# Interface substitutions in a nanobody designed against an Alteromonas Hpt domain-containing protein

Target, the Hpt domain-containing protein (possibly a single domain of it): MKGFAMTADTQANLWNAEEALARLGGNETLLNRIVGMYLDQVNLKQQQLVAAINAMNLDEIRLQSHSLKGLSGDVGADAVREKASNIELFAKENAMDKVASEAENLDAVIKATIAKMEKGL

Starting nanobody: EVQLVESGGGVVQPGRSLRLSCAASGFSISSGSTSWVRQAPGKGLEWIGDINPGGRLYYNPSLKSLVTISRDDSTNTLYLQMNSLRAEDTAIYYCAKLEFDDSSLTFLWGKGTLVTVSS

The site was largely helical. In the starting design, binder F100 in CDR3 lay against a hydrophobic patch formed by target I34, M37, Y38, L71 and V75, while binder L105 met target I34 and D74. Binder W47, D50 and Y58 gathered around target R33, with D50 forming a salt bridge.

All structures and changes in binding described here were computed, not measured. Residues are numbered sequentially along each chain, not by an antibody scheme. Each variant was compared with its parent, the best design up to that point.

## CDR3 and CDR2 along the R33–M37 helix

After Y58H, L98I and E99D, the binder was predicted to bind more tightly. In CDR2, H58 gave up the tyrosine's hydrogen bond to target D40 and formed one to R33, against which it still packed. In CDR3, I98 settled against target I34, which leucine had only grazed, while D99, like the glutamate, merely brushed M37. Binder S103 also gained contact with target S67. A closer fit at 58 or 98 may have contributed, but neither was tested alone. This variant became the parent.

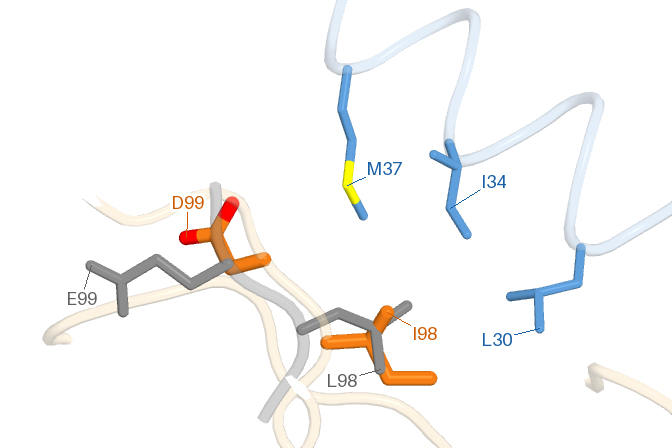
L98I and E99D beside target L30, I34 and M37, with old side chains gray, new ones orange and target residues blue. These views use one predicted model apiece and draw its polar contacts as dashes; the text goes by what most predictions agree on, which may be fewer bonds.

For the H58Y, F100Y, D102W variant, predicted binding deteriorated sharply. In the parent, binder D102 formed a salt bridge with target K45, which tryptophan could not supply, and F100Y added a hydroxyl at a mostly nonpolar contact. No reliable complex was obtained, so these explanations remained inferences.

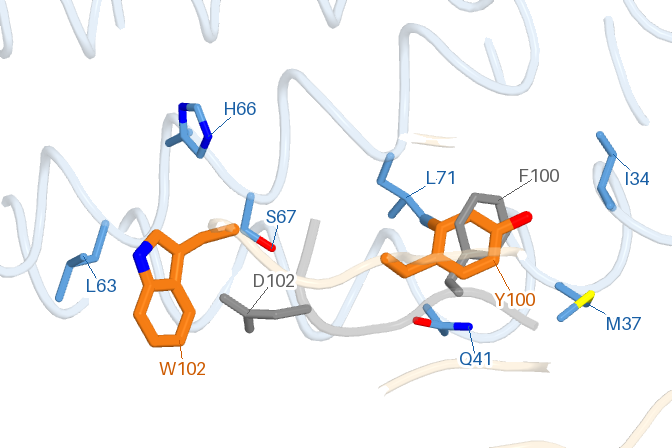
F100Y and D102W with target I34, M37, Q41, H66, S67 and L71.

S33T, I98L and D99E, applied to the parent, yielded a much looser predicted binder. Two substitutions restored starting residues, removing the isoleucine that rested on target I34. The other enlarged a CDR1 serine at the fringe of target R33 and M37. The variant could not be placed with confidence, and the effects could not be separated.

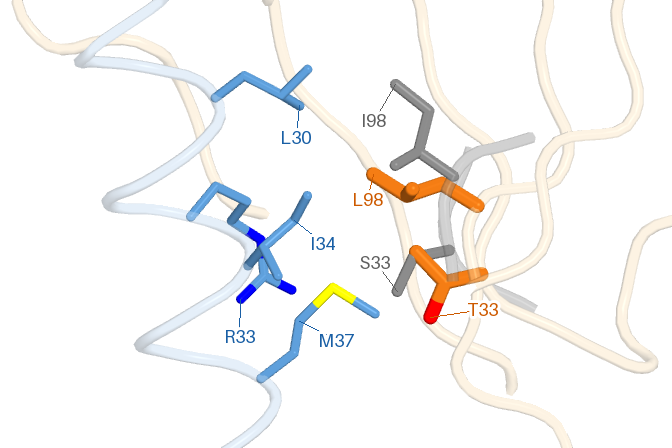
I98L and S33T with target L30, R33, I34 and M37.

Following H58F and F100S, the binder was expected to bind far more weakly. Phenylalanine could not reproduce the hydrogen bond from H58 to target R33, and serine at 100 would leave much of the hydrophobic patch uncovered. Either loss could account for the lack of a well-defined complex.

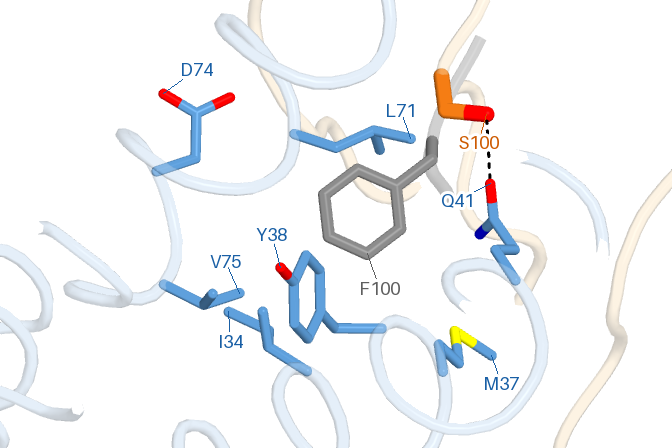
F100S with target I34, M37, Y38, L71 and V75.

The I98F, D99E variant was dropped, with much poorer predicted binding. It put an aromatic ring where isoleucine had met target I34 and lengthened the acidic side chain near M37. The added bulk may have disturbed CDR3, although the modelled arrangement was too uncertain to show this.

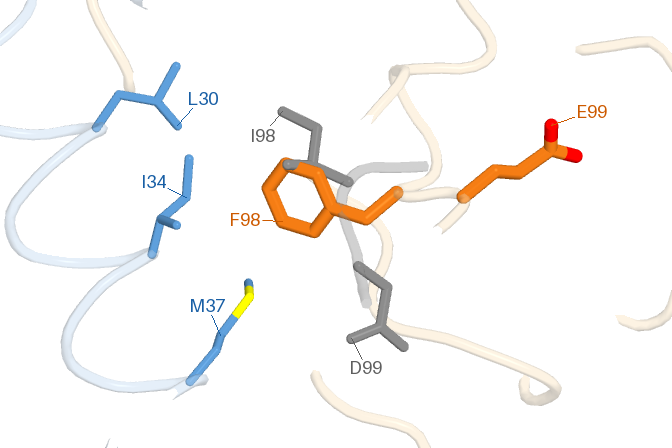
I98F and D99E laid onto the parent's pose, with target L30, I34 and M37.

Combining N52D with I98F and D99E seemed to hurt predicted binding severely. Here the contacts could be examined: binder F98 lay against target L30, I34 and M37, but binder F100 lost its contact with I34, and S103 its packing on S67. CDR2 residue 52 made no persistent contact before or after. The larger ring thus appeared to gain contacts at the expense of the rest of the loop, though D99E may have shared responsibility.

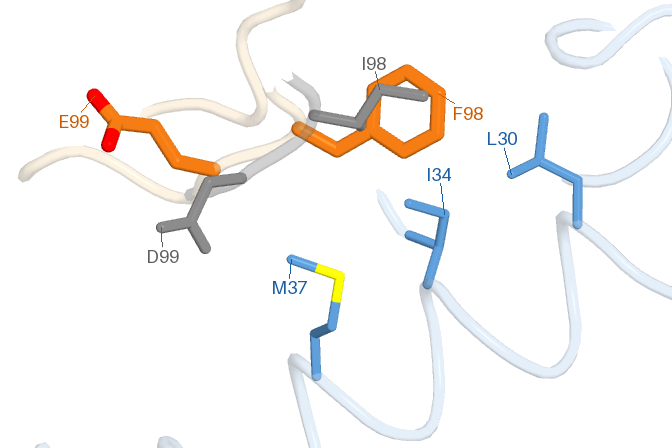
I98F and D99E with target L30, I34 and M37.

## CDR3 across the hydrophobic patch

After F100V and S104T, the binder was predicted to bind far more loosely. Valine probably could not span the surface from target I34 to V75 as phenylalanine had, whereas binder S104 had only skimmed target L71 and D74. This made F100V the likelier cause, but no dependable model of the complex confirmed it.

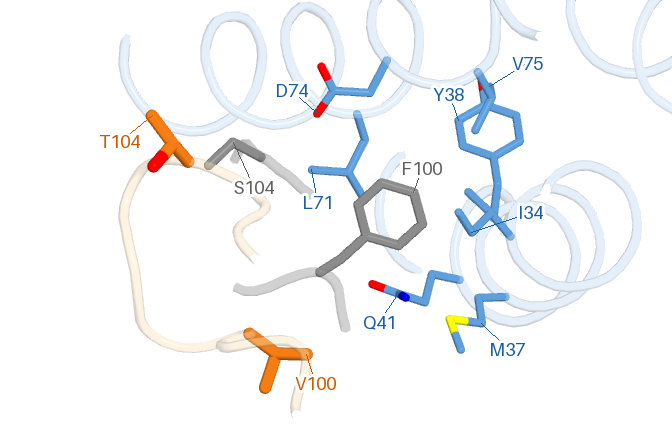
F100V and S104T laid onto the parent's pose, with target I34, M37, Y38, L71, D74 and V75.

For the S33T, I98F, D99E variant, computed binding fell steeply, and the binding mode was unresolved. The isoleucine at target I34 was again replaced, and an extra methyl group in CDR1 did not rescue the I98F and D99E pair, suggesting that the pair was the common liability.

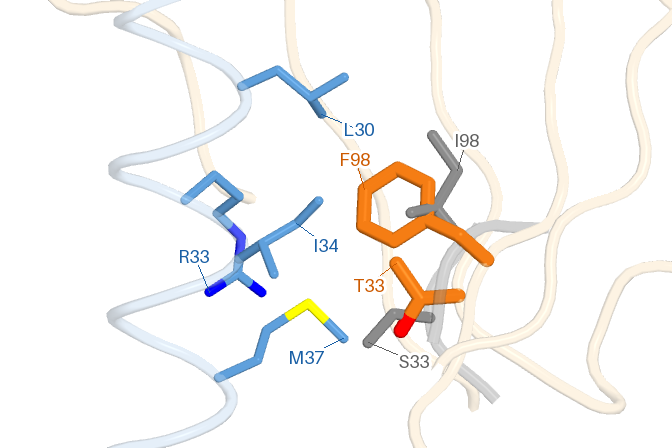
I98F and S33T with target L30, R33, I34 and M37.

Introducing I98M, S103L and L105W gave a much weaker predicted binder. In the parent, binder I98 and L105 both touched target I34, S103 sat against S67, and the backbone at 103 and 105 hydrogen-bonded to L71 and D74, respectively. Larger side chains may have prevented this close approach, but their contacts could not be established.

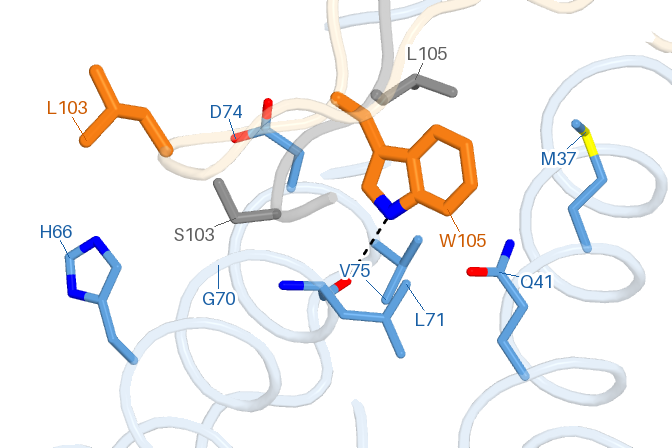
L105W and S103L with target M37, H66, G70, L71, D74 and V75.

Following I98V, F100L and S104R, modelled binding was far weaker, with no credible placement on the target. Valine and leucine stayed hydrophobic but offered less surface to target I34 and its neighbours. Arginine might in principle have paired with target D74, yet any such benefit was insufficient.

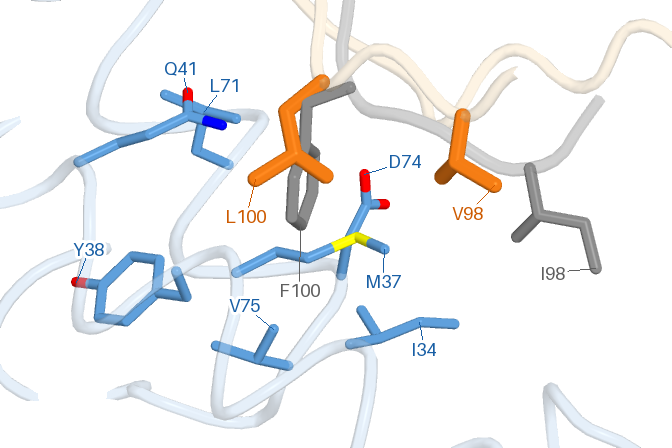
F100L and I98V with target I34, M37, Y38, L71 and V75.

The F100Y, D102F, L105V variant was set aside, its predicted binding being much worse. It removed the charge facing target K45, added a hydroxyl at the hydrophobic patch and shortened the side chain lying on target I34 and D74. Without a trustworthy structure, each remained a plausible cause.

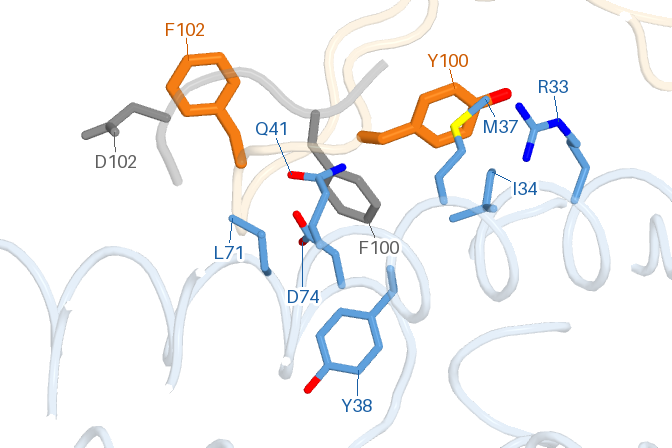
F100Y and D102F laid onto the parent's pose, with target R33, I34, M37, Y38, Q41 and L71.

## The flanks at R33 and H66–D74

The N52D and S103T substitutions seemed to help predicted binding greatly. Binder T103 retained the backbone-to-backbone hydrogen bond with target L71 but packed against H66 instead of S67, and binder I98 gained contact with target L30. D52 came just within reach of target R33, where its negative charge may have been favorable, while the branched threonine may have steadied CDR3. Their contributions were not separated, and both were carried forward in the new parent.

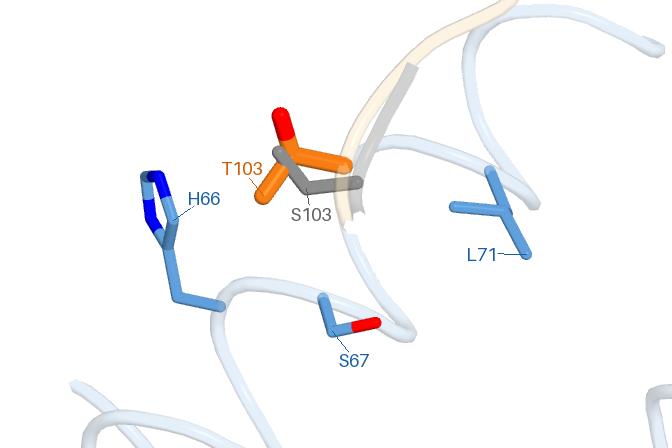
S103T with target H66, S67 and L71.

After S33N, D52S and F107Y, the binder was expected to bind more loosely than this parent. Binder N33 gained a hydrogen bond to target R33 and packing against M37, while S52 lost the light contact with R33. CDR3 residue 107 stayed peripheral, grazing target L24 and I34 instead of L24 and L30. The contacts did not readily explain the decline, although the lost charge at 52 may have mattered.

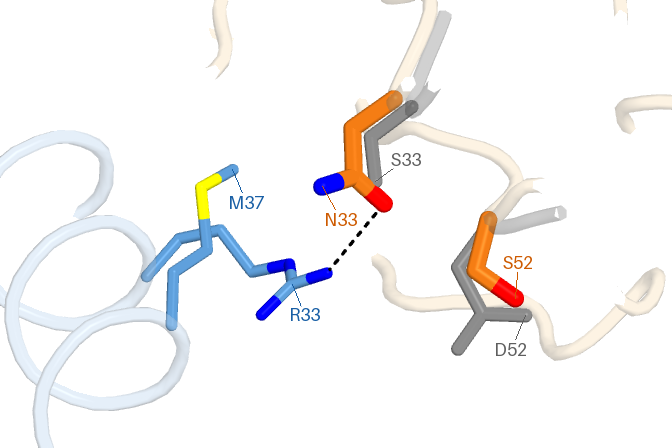
S33N and D52S with target R33 and M37.

For the F100V, S104Y variant, predicted binding worsened greatly, and no convincing complex emerged. The aromatic ring was again removed from the hydrophobic patch, and a tyrosine introduced near target L71 and D74 either failed to compensate or added a penalty of its own.

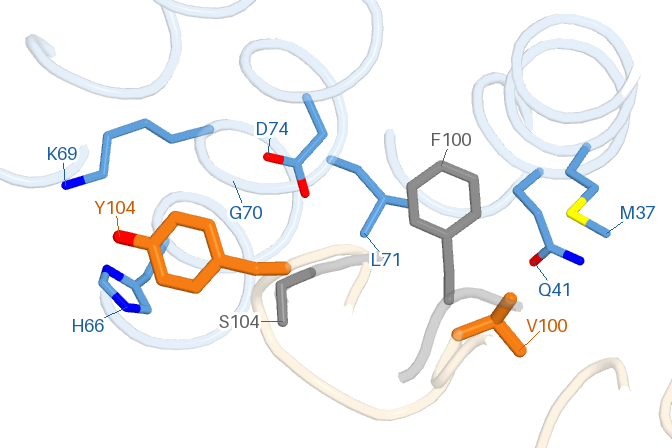
F100V and S104Y with target M37, Q41, H66, G70, L71 and D74.

H58Q and D99F together produced a far looser predicted binder. Glutamine could hydrogen-bond but lacked the ring that had lain against target R33. Binder D99 had scarcely touched target M37, so any role it had may have been in shaping the loop. The geometry was too uncertain to test either idea.

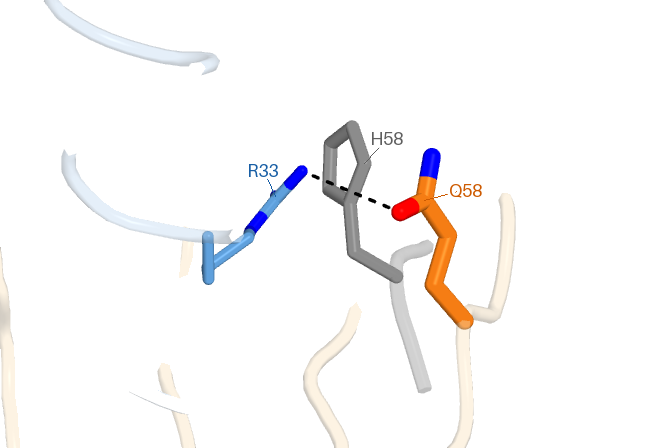
H58Q with target R33.

Following D99E, T103S and T106G, the binder was computed to bind much more weakly. S103 made only glancing contact with target H66, S67, G70 and L71, without the threonine's packing or the backbone hydrogen bond, and binder I98 no longer packed against target L30. Residue 99 remained marginal, and 106 had no lasting contact. This was consistent with a role for T103 in seating the loop, although E99 or a flexible glycine could also have unsettled it.

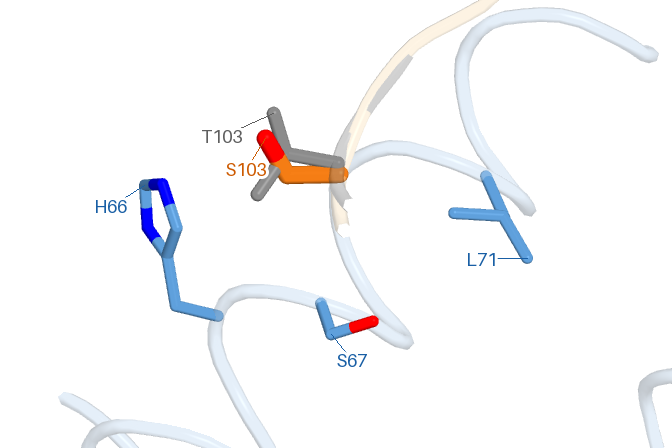
T103S with target H66, S67 and L71.

## The whole interface

The best design carried N52D, Y58H, L98I, E99D and S103T. Its interface was modelled with confidence, and it was predicted to bind far better than the starting nanobody.

Final sequence: EVQLVESGGGVVQPGRSLRLSCAASGFSISSGSTSWVRQAPGKGLEWIGDIDPGGRLHYNPSLKSLVTISRDDSTNTLYLQMNSLRAEDTAIYYCAKIDFDDTSLTFLWGKGTLVTVSS

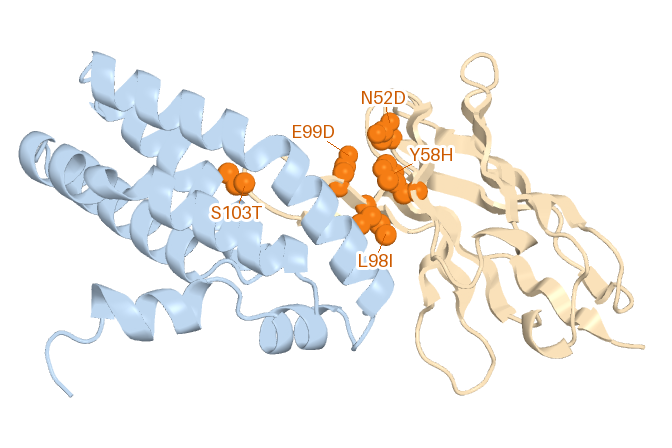
The final complex, with the target pale blue, the binder pale orange and side chains differing from the start as orange spheres.

The predictions favored a hydrophobic CDR3 core, with phenylalanine at binder position 100 covering target I34, M37, Y38, L71 and V75, flanked by isoleucine at 98 and leucine at 105. Compact polar residues, D102 and T103, suited the stretch whose backbone bonded to target S67 and L71. Around target R33, the favored arrangement combined aromatic packing from binder W47 and H58, a hydrogen bond from H58, and negative charge from D50 and possibly D52. Framework W47 and N60 also rested on target T29.

The predictions disfavored every variant that replaced F100, placed phenylalanine at 98, moved away from aspartate at 99, or introduced bulky side chains at 102–105. Because substitutions were always made in combination, these preferences were patterns across variants rather than isolated effects.